Scientist: The starting design is a nanobody against large ribosomal subunit protein uL10 from Bacteroidota.

Target: MRKEDKGNIIAQLGEVLNEYAHFYLVDVTGLNAATTSAMRRKCFQSEIKMVVVKNTLLHKALEAAETDYTPLYDCLKGTTAVLFANTANAPAKLLKDFTKDGMPALKAAYAEEGFYVGADQLEALTAIKSKDEVIAEIVALLQSPAKNVLSALQSGGNTIHGVLKTLGERPE

Starting design: QLQLVESGGGLVQAGGSMRLSCAASGTIIYYFMGWHRQAPGKQRELVAKIFSGLTRYDDSVKGRFTISRDNTKNTVYLQMNSLKVEDTAVYYCAAEDIDDDDLVYWGQGTQVTVSS

This is the structural model for those sequences.
């Protein structure tokens, strides 16, 4: 691959990272061409942008981005597809319906400004709500009998979800 | 071989602003361009880097410094606002090849001194 082509791919990844609010890292190792094409069609139908890219180029784009994507770097192994979306749970729903015999498999996701690491986070991702959806629920609860309002207002949090790697002391 | 020349450094009072420039001898579109700084007795540290529409800043300068580039002039800029005495350092322009992590070109550096 020429240097010009690599530069264009990194630049295009940067544009897509800025265009979409959420993305999923998906393991597609060993998928045949027919299955990969079926996945692309379902992504297109769901307004999900599917990009298969070399891990080294994806790493360079993520490393240069303003958001600290460090929780995702250990997932950049094997054959990776990136599913970009503006609906936070759309790629999770697609994967849940599409996965057979454990493939394609979720590696990680950045959704609603949170990190979800590991295939076991798929259910949590399907249930994730956008800020607009959360605000709409809060407004609806405030307009209902008061008994439900307090629990809805206290449910917030933003952390790294799933199995965390050892974060030990890392003086850099 | 890419050559980098910094300019725009000097003396400025705390709270002031300064703009650094880095002129490259060739096209910069295939490099992660960046600014690093080295204060007396400290190791050189990344201040900001840019590639295409991707920018990243050290936490100590976020909101105060802005990196930008002009590909037609092969020039990278660092706009420094709300300067602090702690920003006093030699500022170096760097170009990191997108293909070869070991291939980094450095400028000679420009002194920035922030007085109280």
């Amino acid at each position: 691959m020429r240097k010009e082509d690599k530069g264009n791919i990194i630049a295009q990844l940067g544009e897509v990272l800025n265009e979409y609010a959420h993305f999923y890292l998906v393991d597609v190792t060993g998928l045949n061409a027919a299955t990969t094409s079926a996945m692309r069609r379902k992504c297109f139908q769901s307004e999900i942008k599917m990009v298969v890219v070399k891990n080294t180029l994806l790493h360079k784009a993520l490393e240069a981005a303003e958001t600290d994507y460090t929780p995702l770097y250990d997932c950049l192994k094997g054959t990776t597809a990136v599913l970009f979306a503006n609906t936070a749970n759309a790629p999770a729903k697609l994967l849940k319906d599409f996965t057979k015999d454990g493939m394609p498999a979720l590696k990680a996701a950045y959704a609603e400004e949170g990190f979800y690491v590991g295939a076991d986070q798929l259910e949590a991702l399907t249930a994730i709500k956008s800020k607009d959806e959360v605000i709409a629920e809060i407004v609806a609860l405030l307009q209902s009998p008061a008994k439900n309002v307090l629990s809805a207002l206290q449910s917030g949090g933003n952390t790294i979800h799933g199995v965390l790697k050892t974060l030990g002391e890392r003086p850099e | 071989q890419l050559q980098l020349v910094e300019s725009g450094g000097g003396l400025v009072q705390a709270g002031g602003s300064m703009r650094l420039s880095c002129a490259a001898s060739g096209t910069i579109i295939y490099y992660f361009m960046g600014w690093h700084r080295q204060a007396p007795g400290k190791q050189r540290e990344l201040v900001a880097k840019i590639f295409s529409g991707l920018t990243r800043y050290d936490d100590s300068v976020k909101g105060r410094f802005t990196i930008s580039r002009d590909n037609t002039k092969n020039t990278v800029y660092l706009q420094m606002n709300s300067l602090k005495v702690e920003d006093t350092a030699v500022y170096y322009c760097a170009a990191e090849d997108i293909d070869d992590d070991d291939l980094v070109y450095w400028g000679q550096g420009t002194q920035v001194t922030v007085s109280s």

Numbering is sequential along each chain, with no antibody scheme. How does the binder sit?

Colleague: Across two helices and a loop. Binder Tyr30, Phe51 and Ser52 lie along the target's N-terminal helix, while Phe32 and Leu54 span both helices. Aspartates in CDR3 pair with target Lys3, Lys6 and Lys60, and binder Arg56 reaches the acidic loop. All structures and outcomes here are computed, with no laboratory measurement.

Scientist: Binder Asp99, in CDR3, rests against target Lys3 and forms a salt bridge with Lys6. Judge Asp99 to Trp: does predicted binding drop?

Colleague: Yes, it drops sharply, and the design has no reliable placement. A bulky, neutral ring probably suits these lysines much less than a small carboxylate does.

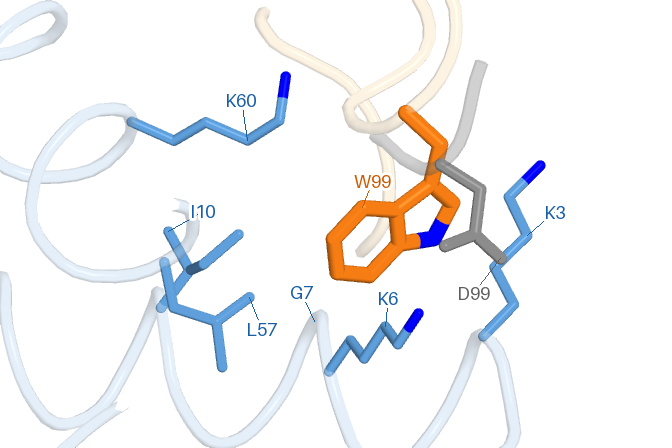
Asp99 to Trp, with the old side chain gray, the new one orange, and target residues including Lys3 and Lys6 blue. Throughout, dashed lines are the polar contacts of just the one model drawn; the text goes by what most predictions agree on, which may be fewer bonds.

Scientist: Binder Asp101 pairs with target Lys60. Rate Asp101 to Ile: helps, hurts, or neutral?

Colleague: Neutral, by prediction, so the start remains the baseline. Isoleucine touches target His59, and that packing may roughly repay the lost salt bridge.

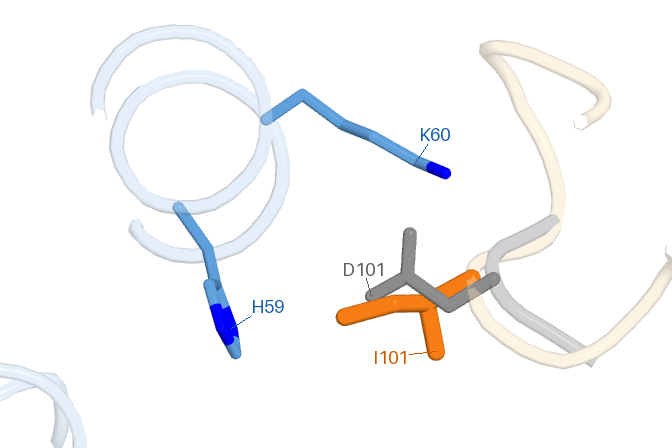
Asp101 to Ile near target His59 and Lys60, with the old binder laid onto the new pose.

Scientist: In CDR1, Ile29 has no steady target contact, while Phe32 meets target Ile10, Lys60 and Ala64. What would you expect from Ile29 to Asp together with Phe32 to Ile?

Colleague: Much weaker predicted binding, with no dependable pose. The pair adds a charge to the loop and removes an aromatic ring, and this design cannot separate their effects.

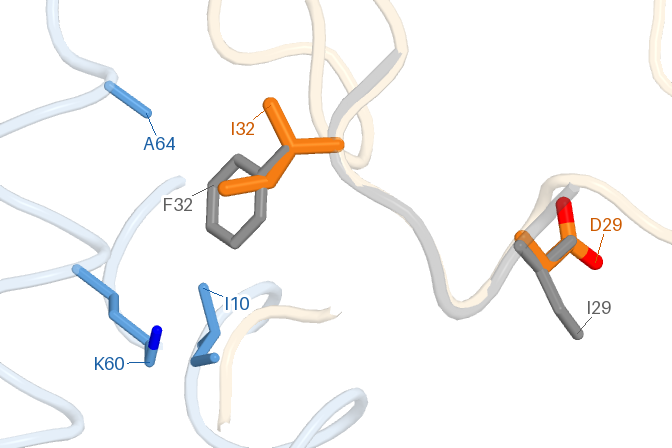
Ile29 to Asp and Phe32 to Ile, laid onto the earlier pose, with target Ile10, Lys60 and Ala64.

Scientist: Binder Ser52, in CDR2, sits against target Ala11. What's the verdict on Ser52 to Lys?

Colleague: Favorable: stronger predicted binding, and this becomes the baseline. Lysine covers target Gly7 as well as Ala11. Its longer chain probably lies better along the helix, although binder Arg56 loses its salt bridge to target Asp68.

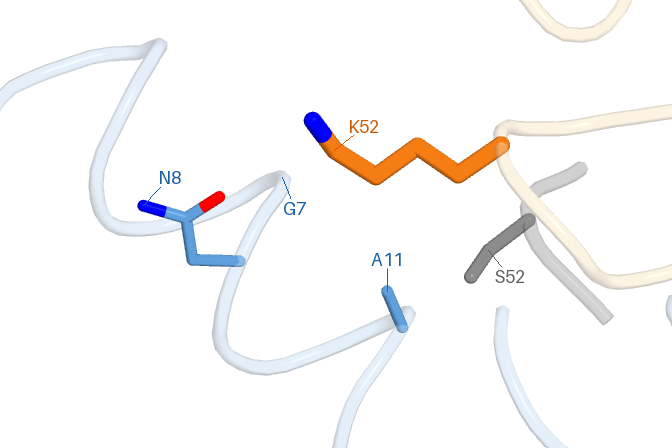
Ser52 to Lys beside target Gly7, Asn8 and Ala11.

Scientist: Binder Glu96, in CDR3, pairs with target Lys60 but lies near the like charge of Glu63. Categorise Glu96 to Asp: affinity-enhancing, reducing, or neutral.

Colleague: Affinity-neutral as modelled, so Glu96 stays. Aspartate keeps the bridge and avoids Glu63, and a few contacts appear elsewhere, without adding up to a clear benefit.

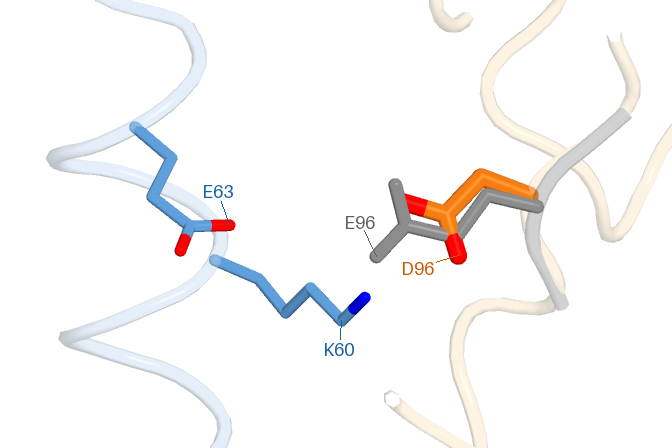
Glu96 to Asp with target Lys60 and Glu63.

Scientist: Binder Phe32 now rests on target Lys60 and Ala64, and binder Thr55 grazes target Ala64 and Glu66. Tell me whether Phe32 to Ile with Thr55 to Ile gains or loses affinity.

Colleague: It gains predicted affinity, and both replacements carry forward. Each isoleucine only brushes the target, but binder Leu54 now reaches target Glu15, and binder Arg56 shifts onto target Glu66 and Asp68. Framework Lys62 loses its bridge to target Glu66. CDR2 may be settling better, though neither replacement can take sole credit. Since Ile32 is tolerated here, Asp29 looks the likelier cause of the earlier pair's loss.

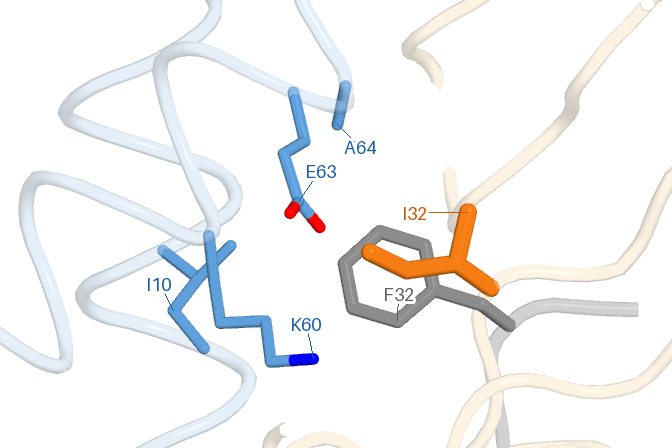
Phe32 to Ile with target Ile10, Lys60, Glu63 and Ala64.

Scientist: Binder Leu54 nestles among target Ala11, Gly14, Glu15 and Ala64. Judge Leu54 to Tyr: does binding drop?

Colleague: Yes, it is predicted to drop steeply, and the binder's position becomes uncertain. The space between the helices probably cannot accommodate a long, rigid ring with a polar tip.

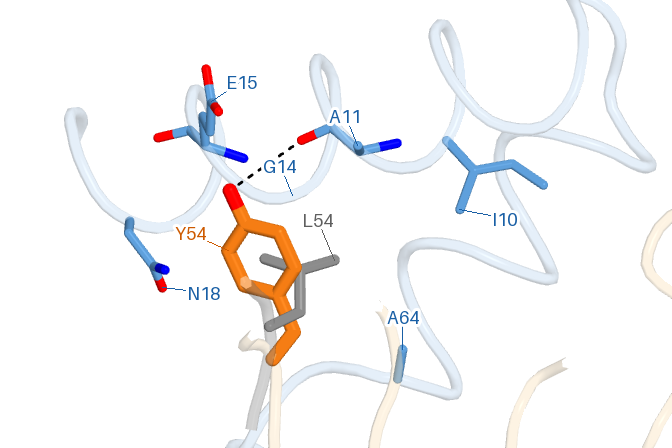
Leu54 to Tyr among target Ala11, Gly14, Glu15 and Ala64.

Scientist: Binder Asp101 still pairs with target Lys60. How do you rate Asp101 to Ile on the present baseline?

Colleague: It helps predicted binding, and is kept. Isoleucine now lies against both Thr56 and His59 of the target. The intervening replacements may have positioned CDR3 so that this broader packing outweighs the salt bridge.

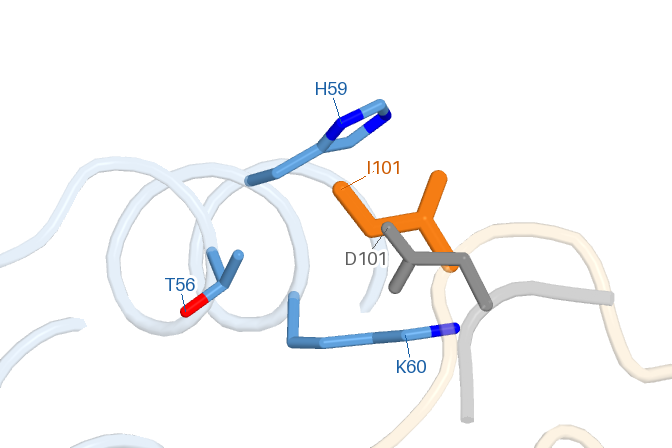
Asp101 to Ile with target Thr56, His59 and Lys60.

Scientist: Binder Arg56 lies along target Ala65, Glu66 and Asp68, pairing with Asp68 and hydrogen-bonding to the Glu63 backbone. What would you expect Arg56 to Phe to do to binding?

Colleague: Weaken it greatly, according to the prediction, which finds no convincing pose. Phenylalanine offers neither charge nor a side-chain hydrogen bond, so it is probably a poor match for this acidic loop.

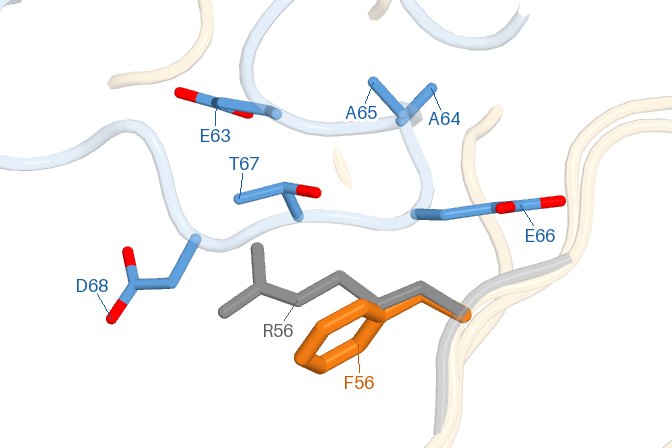
Arg56 to Phe, laid onto the earlier pose, beside target Glu63 through Asp68.

Scientist: Binder Glu96 remains paired with target Lys60 and close to Glu63. What's the verdict on Glu96 to Asp in this setting?

Colleague: Favorable: stronger computed binding, giving a new baseline. Aspartate retains both the bridge and the unfavorable neighbor. Binder Lys49 gains a hydrogen bond to the target's Glu63 backbone as binder Arg56 loses one, and target Lys60 leaves binder Ile32 while bonding to the backbone of binder Asp100. The shorter acid may let CDR3 fit more closely. Evidently a replacement's effect can depend on the rest of the design.

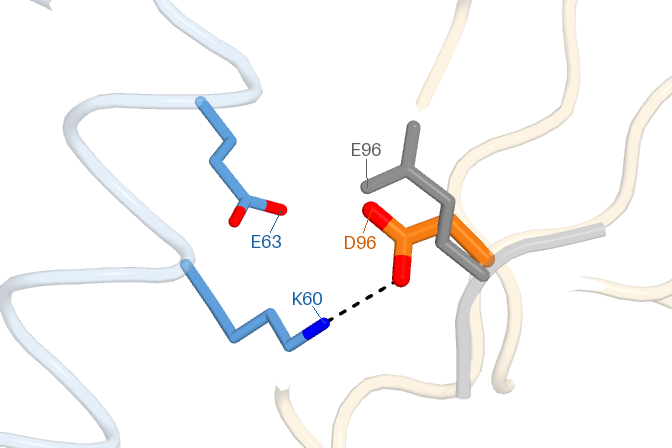
Glu96 to Asp beside target Lys60 and Glu63.

Scientist: Binder Ile32 touches target Ala64. Categorise Ile32 to Pro.

Colleague: Strongly affinity-reducing in the prediction, with no trustworthy placement. So small a contact hardly explains the loss. Proline restricts the backbone and lacks an amide hydrogen, so it may distort the end of CDR1.

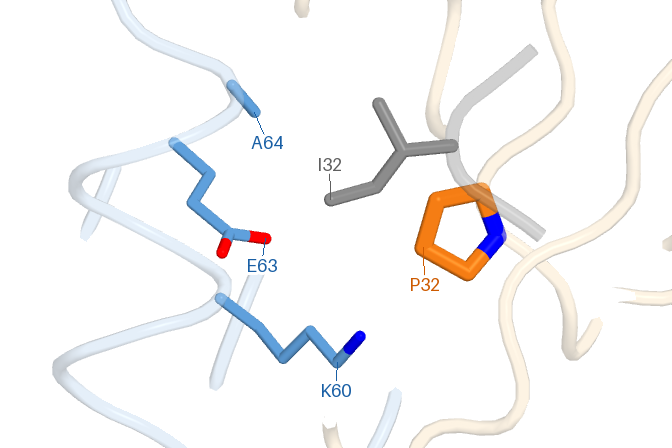
Ile32 to Pro near target Lys60, Glu63 and Ala64.

Scientist: Binder Leu54 still sits among target Ala11, Gly14, Glu15 and Ala64. Tell me whether Leu54 to Gln gains or loses affinity.

Colleague: It loses a great deal of predicted affinity. Glutamine keeps target Gly14 and hydrogen-bonds to Asn18, but gives up the other packing. A polar bond apparently cannot replace a snug hydrophobic fit across both helices.

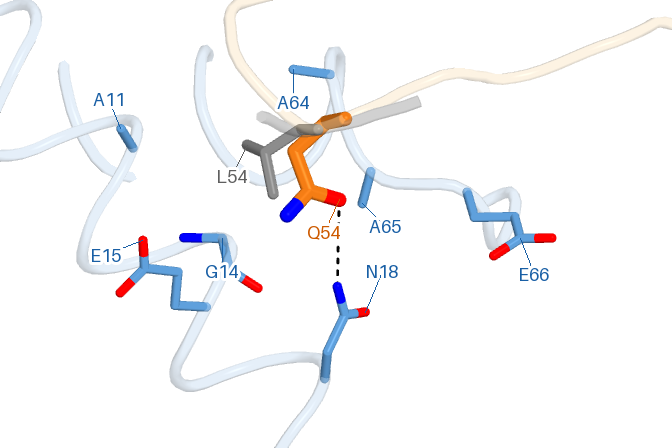
Leu54 to Gln with target Ala11, Gly14, Glu15, Asn18 and Ala64.

Scientist: Binder Lys52 covers target Gly7 and Ala11. Judge Lys52 to Asp: does binding drop?

Colleague: Yes, modelled binding falls a long way, and no clear pose emerges. A short carboxylate probably covers this nonpolar patch poorly, and is costly to remove from water.

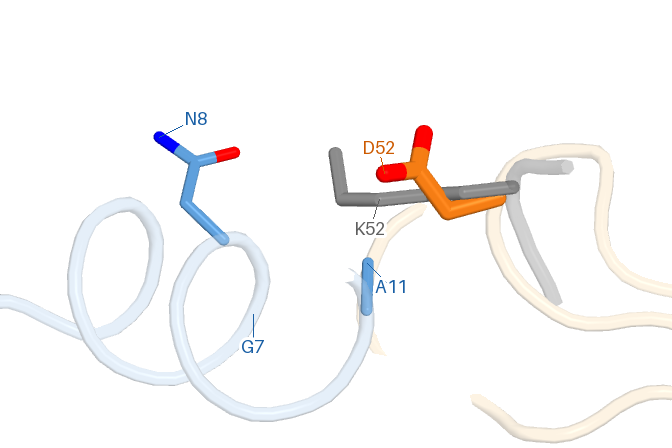
Lys52 to Asp, laid onto the earlier pose, with target Gly7, Asn8 and Ala11.

Scientist: Binder Arg56 runs along target Ala65 and Glu66 to its salt bridge with Asp68. Rate Arg56 to His: helps, hurts, or neutral?

Colleague: It hurts predicted binding. Histidine touches target Glu66 and hydrogen-bonds to its backbone, but the Asp68 bridge is gone. Being shorter and mostly uncharged, it probably does only part of arginine's job.

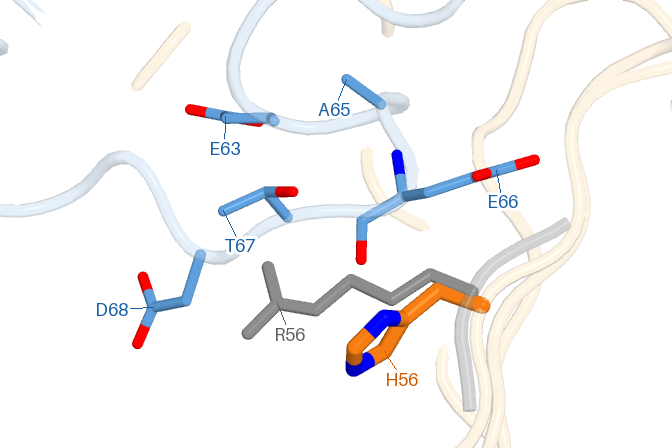
Arg56 to His beside target Ala65, Glu66 and Asp68.

Scientist: Binder Phe51 lies over target Gly7 and Ile10. What would you expect from Phe51 to Leu?

Colleague: Far weaker computed binding, and the binder cannot be placed with confidence. Glycine leaves a flat opening on the helix, which an aromatic ring probably covers better than a smaller, branched side chain.

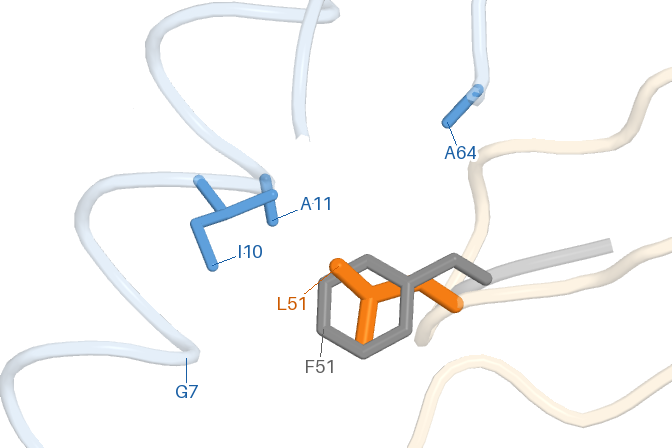
Phe51 to Leu with target Gly7, Ile10, Ala11 and Ala64.

Scientist: With binder Lys52 still on target Gly7 and Ala11, what's the verdict on Lys52 to His?

Colleague: Indifferent: no real predicted change, so lysine stays. Histidine touches only Ala11, while binder Phe51 reaches target Ala64 and binder Arg56 bonds to the backbones of target Glu63 and Thr67. Enough bulk over Ala11 may matter more here than a positive charge.

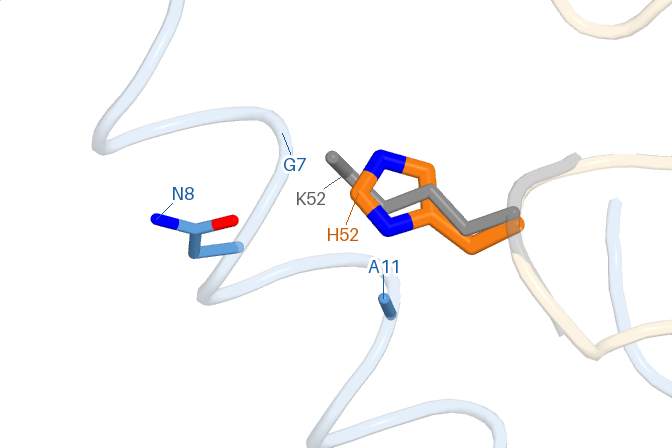
Lys52 to His beside target Gly7, Asn8 and Ala11.

Scientist: Binder Asp99 now forms salt bridges with target Lys3 and Lys6. Categorise Asp99 to Asn.

Colleague: Affinity-reducing, as computed. Asparagine still touches Lys3 and hydrogen-bonds to Lys6, but the bridges vanish, and binder Asp97 and Ile98 lose their bridge and packing with target Lys3. Since the shape hardly changes, charge is probably what matters.

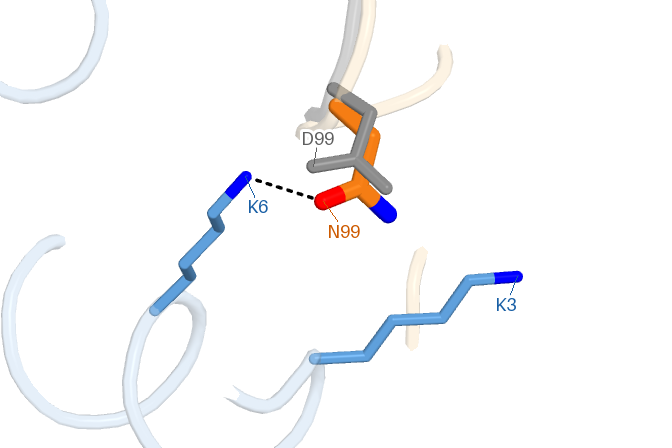
Asp99 to Asn with target Lys3 and Lys6.

Scientist: Which design comes out best overall?

Colleague: The one carrying Phe32 to Ile, Ser52 to Lys, Thr55 to Ile, Glu96 to Asp and Asp101 to Ile. Its predicted binding is far better than the start's, and its interface is modelled with confidence.

Final design: QLQLVESGGGLVQAGGSMRLSCAASGTIIYYIMGWHRQAPGKQRELVAKIFKGLIRYDDSVKGRFTISRDNTKNTVYLQMNSLKVEDTAVYYCAADDIDDIDLVYWGQGTQVTVSS

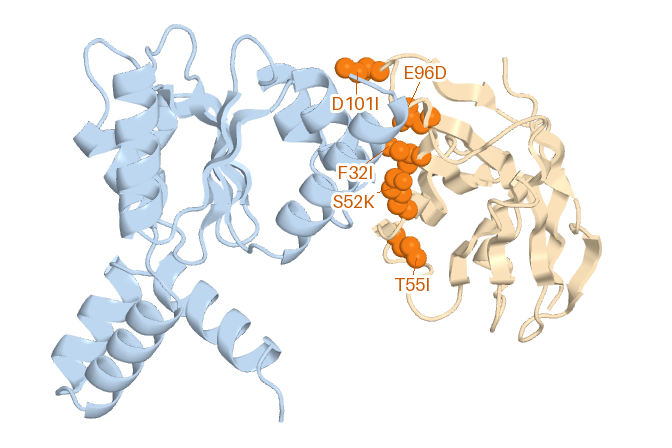
The whole final complex, with the target pale blue, the binder pale orange, and side chains that differ from the start as orange spheres.

Scientist: What does this target want from a binder?

Colleague: The predictions favor a closely fitted hydrophobic center flanked by complementary charges. In the center, that means aromatic Phe51 over target Gly7 and Ile10, Leu54 between the helices, and lysine or histidine at binder position 52 over target Ala11. On the flanks, they favor binder Arg56 against target Asp68, binder Asp99 against target Lys3 and Lys6, and a short acid at binder position 96 for target Lys60. Binder Ile101 adds packing on target Thr56 and His59, though it and Asp96 help only with other replacements in place. Binder Ile32 and Ile55 are supported as a pair.

In the binder, the predictions argue against removing the charge at 56 or 99, putting a large ring or polar side chain at 54, trading the ring at 51 for leucine, and placing aspartate at 52, proline at 32 or, less certainly, aspartate at 29.